The target was galactosyldiacylglycerol synthase from Bacteria, possibly a single domain of the enzyme.

Target sequence: MPIHLTDLADGREIGTLTDEQFAFLADRLESEDADDDDYYLNKETLDTFEQQGADPHVVALLRTAMANRAEMDIRWQRVEEDLTAHQA

Starting minibinder sequence: SNKEKELLGELKDTIDKIENKELKEIGEKLHNLLNEEGLYYISNVHMGLMMKVLRYAKENPDKVSDEDKKLAIRIRPTVDRMVAYSKELRAQ

Predicted complex (target, then binder):
Amino acid sequence: MPIHLTDLADGREIGTLTDEQFAFLADRLESEDADDDDYYLNKETLDTFEQQGADPHVVALLRTAMANRAEMDIRWQRVEEDLTAHQA
Amino acid sequence: SNKEKELLGELKDTIDKIENKELKEIGEKLHNLLNEEGLYYISNVHMGLMMKVLRYAKENPDKVSDEDKKLAIRIRPTVDRMVAYSKELRAQ
């Protein structure tokens, strides 16, 4: 079931991750509350992910989204295809 | 340590001056968590709370005075120095 990532600065879509790709991030990041779906990332975070063996596609996706900024807040949402189709 | 107490005190002093209730509450959450956990390791949660303060001030211009916005922006250099101090501690 795909995980949809959004940039909180402007609401722009970053991309989607598989459950396994997302688990790598979630295992290494903490949230403010158990129910929060936001993460703070910076360039050092992405460097660390790369060194720890994150999927290169995920690292590239996040680097492209962050671009020339030093940091980025992201929001994740697990997307159920039936619910998404219902809304369309 | 003296440096830790100075940085935490600086942050608290800035937040205490904020008048907007919602903005102050986010800032207090940031300060209290840093105070409880110490500055040895600054997590993505700490940085996320800082960013939430900045976003709230930017996104609510009808509720947040110019003075409160300046105070919110002021927390960033204090947190940056906390991050630098954290790196010094871990390098020892």
């Amino acid at each position: 079931m795909p995980i949809h990532l959004t940039d909180l600065a402007d609401g722009r879509e970053i991309g989607t991750l598989t459950d396994e790709q997302f688990a790598f991030l979630a295992d290494r990041l903490e949230s403010e509350d158990a129910d929060d779906d936001d993460y703070y990332l910076n360039k050092e975070t992405l460097d660390t992910f790369e060194q720890q063996g994150a999927d290169p596609h995920v690292v590239a996706l996040l680097r492209t989204a962050m671009a020339n900024r030093a940091e980025m807040d992201i929001r994740w949402q697990r997307v159920e295809e039936d619910l998404t189709a219902h809304q369309a | 340590s003296n440096k830790e107490k100075e940085l935490l005190g600086e942050l608290k002093d800035t937040i205490d001056k904020i008048e907007n209730k919602e903005l102050k509450e986010i800032g207090e959450k940031l300060h209290n968590l840093l105070n409880e956990e110490g500055l040895y390791y600054i997590s993505n949660v700490h940085m996320g709370l800082m960013m939430k303060v900045l976003r709230y001030a930017k996104e609510n211009p009808d509720k947040v005075s110019d003075e409160d916005k300046k105070l919110a922006i002021r927390i960033r250099p204090t947190v940056d120095r906390m991050v630098a101090y954290s790196k010094e501690l871990r390098a020892q």

All structures and effects on binding below were computational predictions, not measurements.

Consider first K to A at position 52 with R to Y at position 55, which greatly worsened predicted binding relative to the starting design, the initial reference. Both sites lay in binder helix 3, where K52 had formed a salt bridge with target E32 and R55 another with target D73. The variant could not be placed reliably on the target, plausibly because neither replacement carried a positive charge.

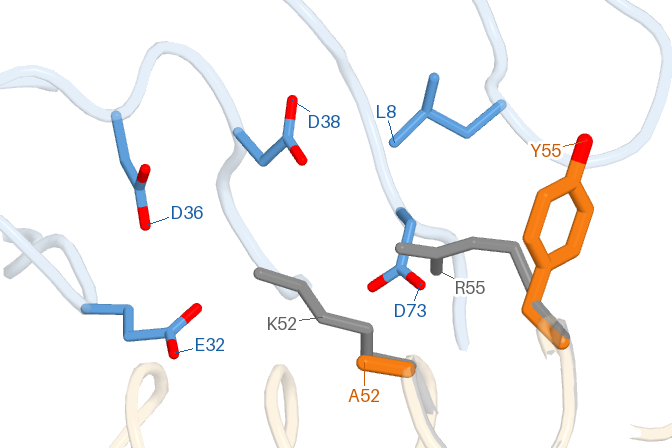
Mutations at binder positions 52 (K to A) and 55 (R to Y), overlaid on the reference pose, with old side chains gray, new ones orange and target residues, including E32 and D73, blue. Each close-up shows one of several predicted models, with close polar atoms joined by dashes; a bond that most other predictions lack is treated as absent in the text.

Grafting G to N at position 48 and K to A at position 52 onto the reference sharply loosened its predicted grip. Binder G48 had only grazed target Y40, so asparagine may have lacked room, while alanine could not maintain the salt bridge to target E32. No dependable binding mode emerged, and the two effects could not be separated.

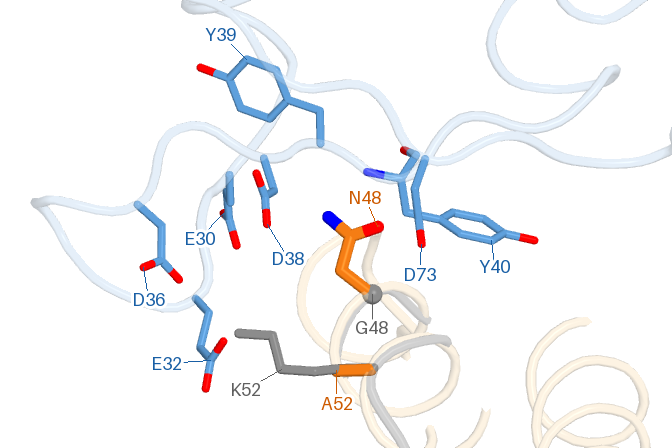
G to N at position 48 and K to A at position 52, overlaid on the reference pose near target E32 and Y40.

On its own, R to K at position 55 appeared highly unfavorable to predicted binding. Although the charge was conserved, the binder's placement became uncertain. The salt bridge to target D73 may have depended on the longer reach of arginine, or on its flat guanidinium group, which can donate hydrogen bonds in several directions.

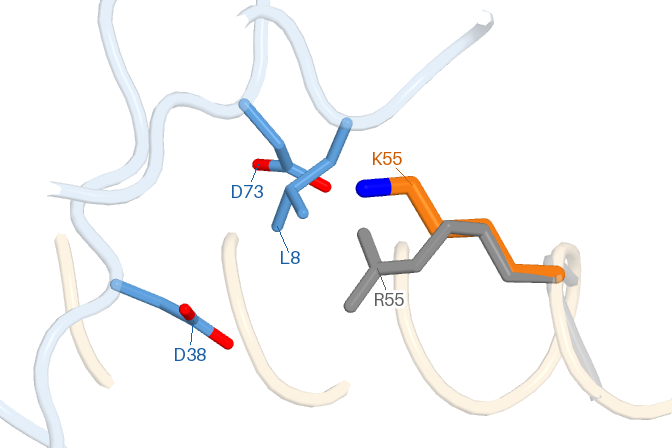
R to K at position 55, overlaid on the reference pose near target L8, D38 and D73.

For N to M at position 44 with M to L at position 47, predicted binding deteriorated markedly. In helix 3, binder N44 had rested against target L29 and hydrogen-bonded to the backbone of target E30, while binder M47 lay against target Y40. The variant had no well-defined pose. Losing the polar amide or introducing a shorter, branched side chain beside the ring could each have contributed.

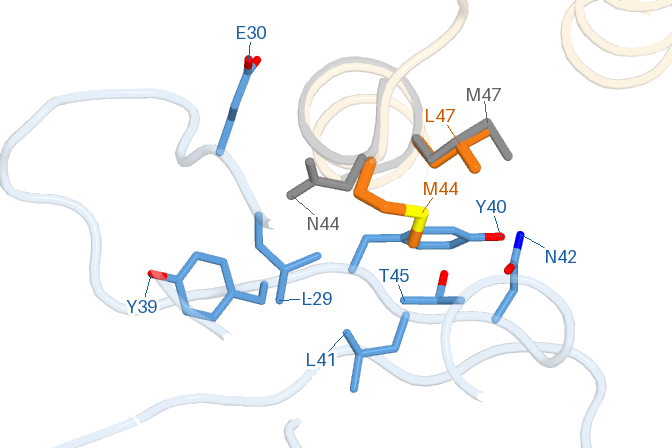
N to M at position 44 and M to L at position 47, overlaid on the reference pose near target L29, E30 and Y40.

The next design combined L to R at position 33 with V to R at position 45, and predicted binding improved greatly. In binder helix 2, L33 had made no persistent target contact, whereas R33 formed a salt bridge with target E32. In helix 3, V45 had lain against target E30 and E32; R45 paired with E30 and touched S31 and E32. Added positive charge probably suited this acidic loop, although neither mutation was tested alone.

Neighboring contacts also shifted. Binder N44 exchanged its hydrogen bond to the target E30 backbone for bonds to target T45 and the Y40 backbone, and binder K52 gained a salt bridge to target D38. This design became the reference.

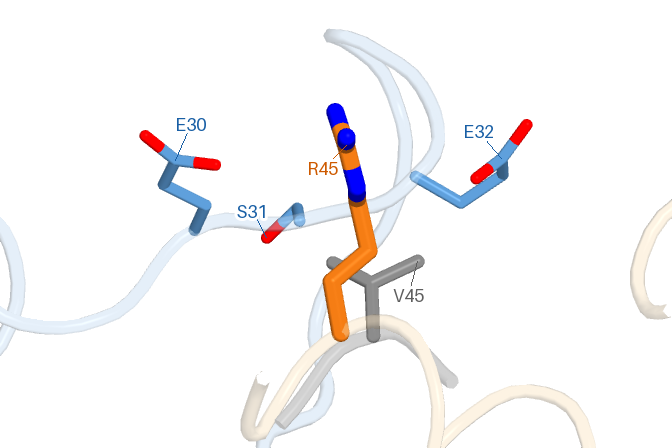
V to R at position 45, shown with target E30, S31 and E32.

Introducing G to M at position 48 and K to Y at position 52 into the new reference greatly weakened its modelled hold. Binder K52 had by then bridged target D36 and D38, a pair whose charge tyrosine could not offset. Methionine also added bulk where glycine had skimmed target Y40. Either change might explain why no reliable pose was found.

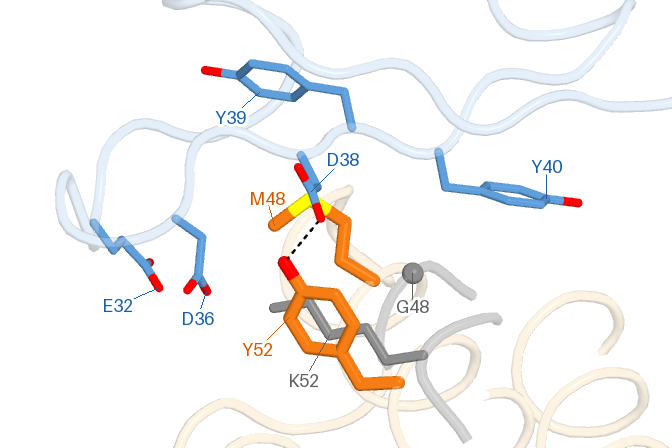
G to M at position 48 and K to Y at position 52, shown with target D36, D38 and Y40.

Placed in the reference, L to F at position 49 and R to L at position 55 seemed strongly detrimental to predicted binding. Binder L49 had leaned on target E32, and R55 had contacted target L8 while forming salt bridges with D38 and D73. The variant's position was poorly determined. Leucine could not replace those ionic contacts, and the effect of the larger phenylalanine remained unresolved.

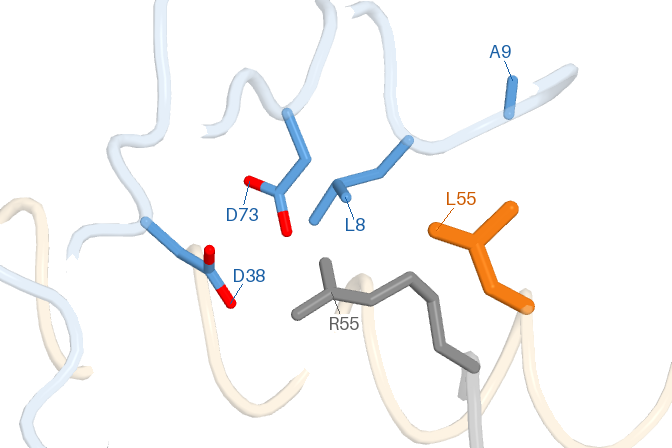
R to L at position 55, shown with target L8, D38 and D73.

With M to R at position 51 and K to R at position 52, predicted binding improved. Binder M51, in helix 3, had lain against target Y40 and D73. R51 preserved those contacts and added salt bridges to target E71 and D73, while R52 retained the lysine's partners, target D36 and D38. Arginine plausibly suited position 51 because its long chain could lie along the ring while its charged tip reached the acidic strand. The individual contributions were not isolated, and both mutations were carried forward.

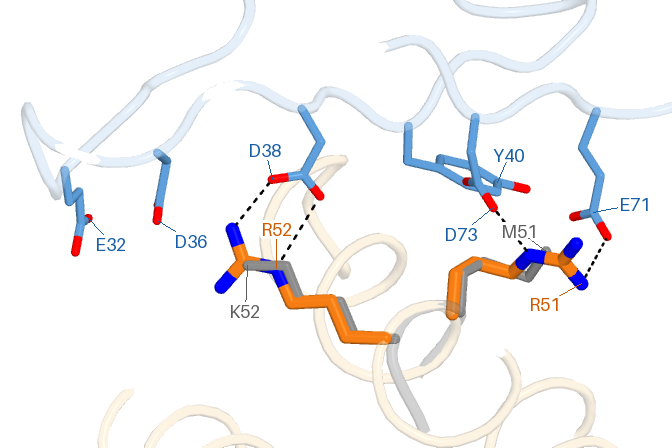
M to R at position 51 and K to R at position 52, shown with target D36, D38, Y40, E71 and D73.

Consider next R to V at position 45 with R to F at position 51, which made predicted binding much worse. Binder R45 only brushed target E30 in this reference, whereas R51 contacted target Y40 and paired with E71 and D73. No trustworthy pose was obtained. An uncharged ring facing these carboxylates was the likelier problem, although the return to valine was not tested separately.

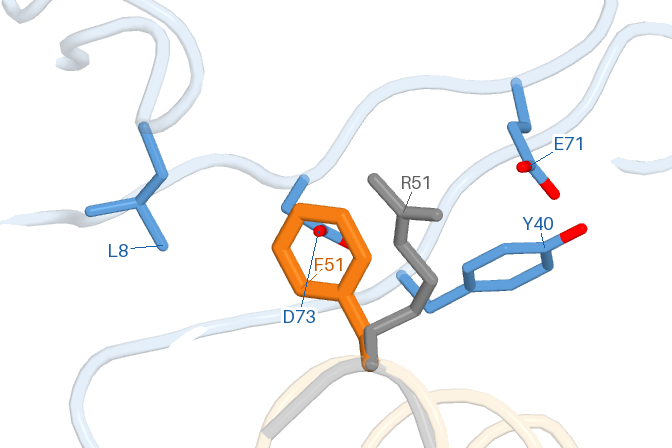
R to F at position 51, overlaid on the reference pose near target Y40, E71 and D73.

Grafting R to N at position 55 onto the reference severely loosened its predicted grip. The binder arginine had touched target L8 and linked target D38 and D73, and without it the pose became uncertain. Asparagine, though polar, was presumably too short to span this site and offered no countercharge.

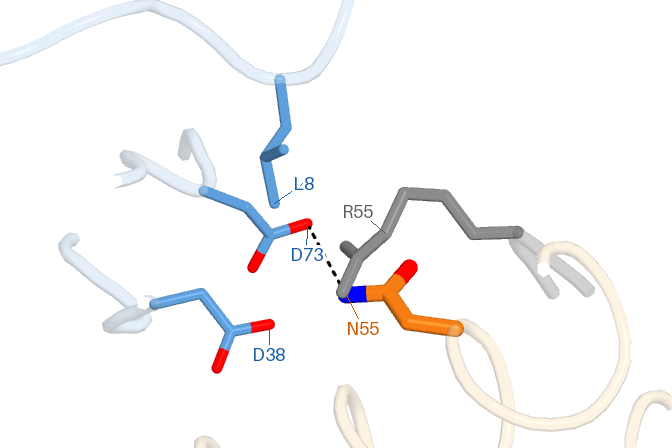
R to N at position 55, shown with target L8, D38 and D73.

R to M at both positions 33 and 55 appeared very unfavorable to computed binding. The mutations removed the charges that had paired binder R33 with target E32 and binder R55 with target D38 and D73, and the variant could not be positioned reliably. Methionine kept a long, flexible chain, which evidently did not suffice for at least one of the sites.

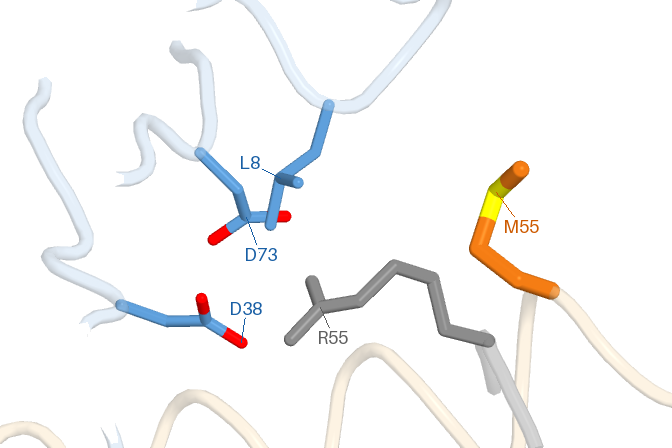
R to M at position 55, shown with target L8, D38 and D73.

For N to Q at position 44, predicted binding deteriorated sharply. Like the asparagine, binder Q44 lay against target L29 and Y40 and hydrogen-bonded to T45, but the bond to the target Y40 backbone disappeared. The extra methylene probably displaced the amide, suggesting that this site required a precise length as well as polarity.

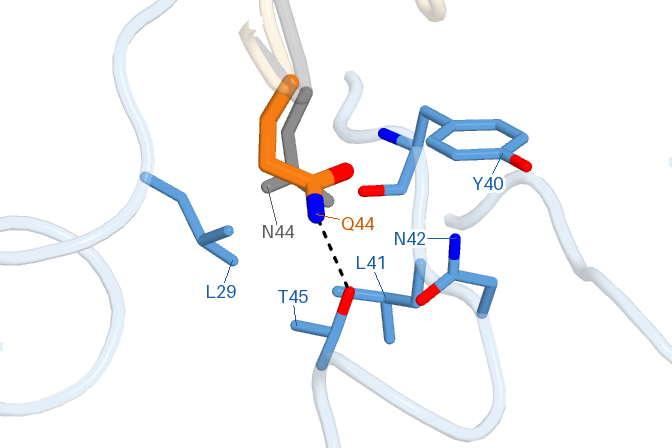
N to Q at position 44, shown with target L29, Y40 and T45.

Another design paired R to L at position 33 with R to M at position 51, and expected binding fell steeply. Both mutations restored starting residues. Binder L33 lost the salt bridge to target E32, and M51 stayed against target Y40 and D73 without the ionic links to E71 and D73. Binder R45 settled against target E30, but this apparently did not compensate for the missing charge pairs.

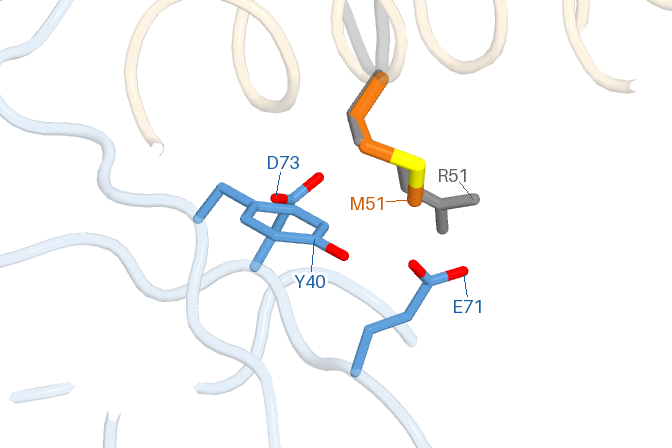
R to M at position 51, shown with target Y40, E71 and D73.

Adding R to K at position 52 and K to Q at position 87 to the reference weakened its predicted hold. Binder K52 still formed salt bridges with target D36 and D38, and position 87, in helix 4, had no lasting target contact with either residue. The contacts therefore did not explain the decline. A better fit for arginine at 52 or the reduced net positive charge could have been responsible.

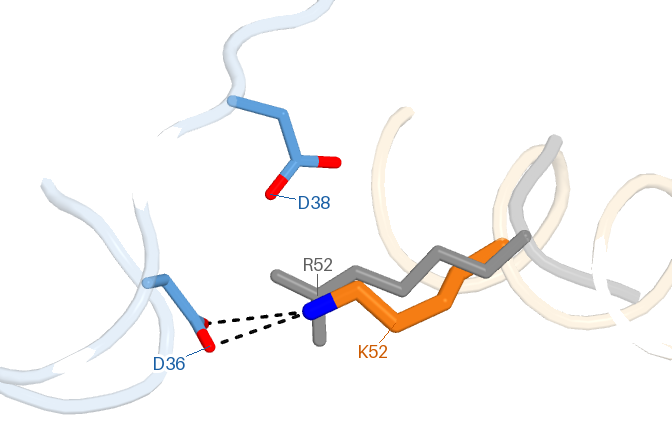
R to K at position 52, shown with target D36 and D38.

When placed in the reference, R to L at position 45 seemed favorable to predicted binding. Binder R45 had made only marginal contact with target E30, whereas L45 nestled against target E30, S31 and E32. Binder R33 also gained a salt bridge to E30, and the improvement came despite binder E37 lying close to that like charge. Leucine may have fitted the loop more closely while leaving its carboxylates to R33. This design became the reference.

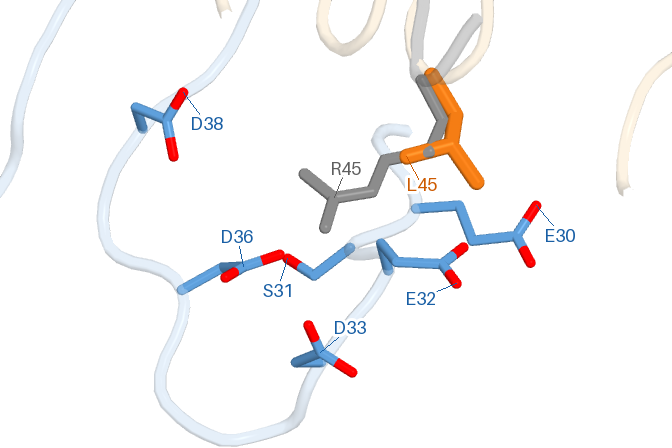
R to L at position 45, shown with target E30, S31 and E32.

With R to E at position 33 and M to F at position 47, predicted binding declined heavily. Binder R33 had bridged target E30 and E32, so glutamate would be expected to turn attraction into repulsion. Phenylalanine put a rigid ring where binder M47 had adjoined target Y40. No reliable complex resulted, and the share of each mutation was unknown.

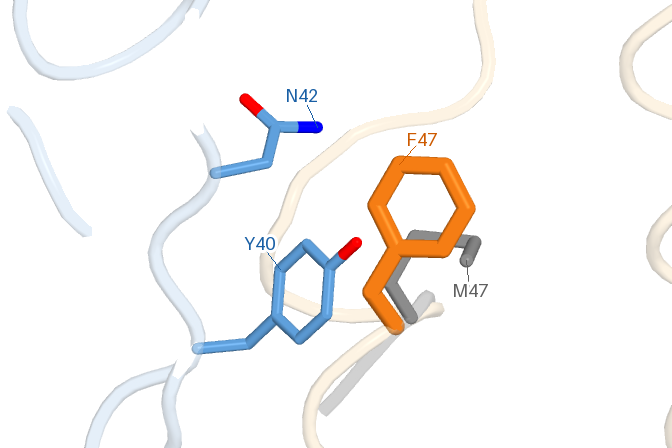
M to F at position 47, overlaid on the reference pose near target Y40 and N42.

Consider also R to Y at position 33 with R to N at position 52, which greatly worsened predicted binding. Binder R33 had paired with target E30 and E32, and binder R52 with target D36 and D38. The variant's pose was uncertain, suggesting that neutral hydrogen-bond donors could not stand in for both charges.

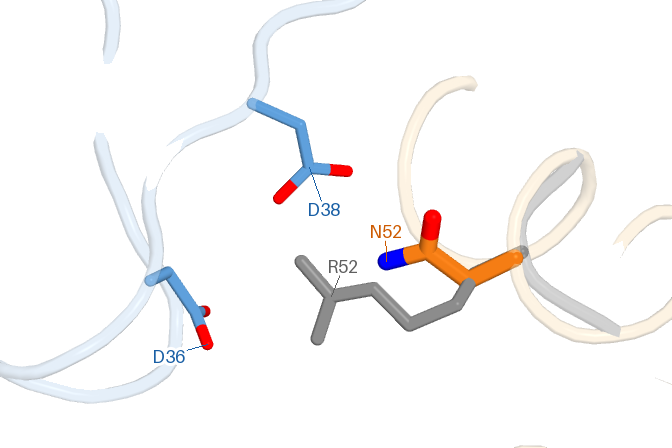
R to N at position 52, overlaid on the reference pose near target D36 and D38.

Grafting R to K at position 74 onto the reference left its predicted grip essentially unchanged. Neither side chain at this site in binder helix 4 made sustained target contact, which probably explained the tolerance. The mutation was not retained.

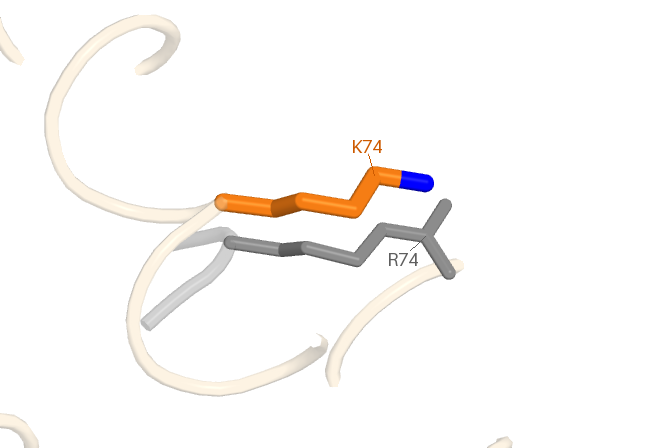
R to K at position 74, with no target residue close enough to be drawn.

The best design overall carried L to R at position 33, V to L at position 45, M to R at position 51 and K to R at position 52. Its predicted binding was far better than that of the starting design, and its interface was modelled with confidence.

Final sequence: SNKEKELLGELKDTIDKIENKELKEIGEKLHNRLNEEGLYYISNLHMGLMRRVLRYAKENPDKVSDEDKKLAIRIRPTVDRMVAYSKELRAQ

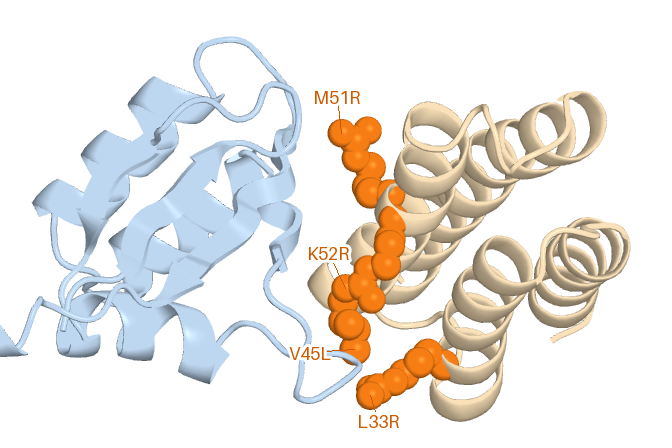
The final complex, with the target pale blue, the binder pale orange and side chains that differ from the start as orange spheres.

Overall, the predictions favored a positively charged binder face matched to the target's acidic loops and strands. In helix 3, they favored arginine at 51 for target E71 and D73, at 52 for D36 and D38, and especially at 55 for D38 and D73, where even lysine fared poorly. In helix 2, arginine at 33 served target E30 and E32. Binder K29 and R76 added salt bridges to target D33 and E71, respectively, but were never varied.

Among these charges, the predictions favored closely fitting neutral residues: asparagine at 44 for hydrogen bonds to target T45 and the Y40 backbone, and leucine over arginine at 45 against the target loop from E30 to E32. Binder M47, G48 and L49 were retained beside target Y40 and E32, although their replacements were tested only alongside other mutations. The changes to avoid, by these predictions, were replacing R55, lengthening N44, and removing or reversing the positive charges at binder positions 33, 51 and 52.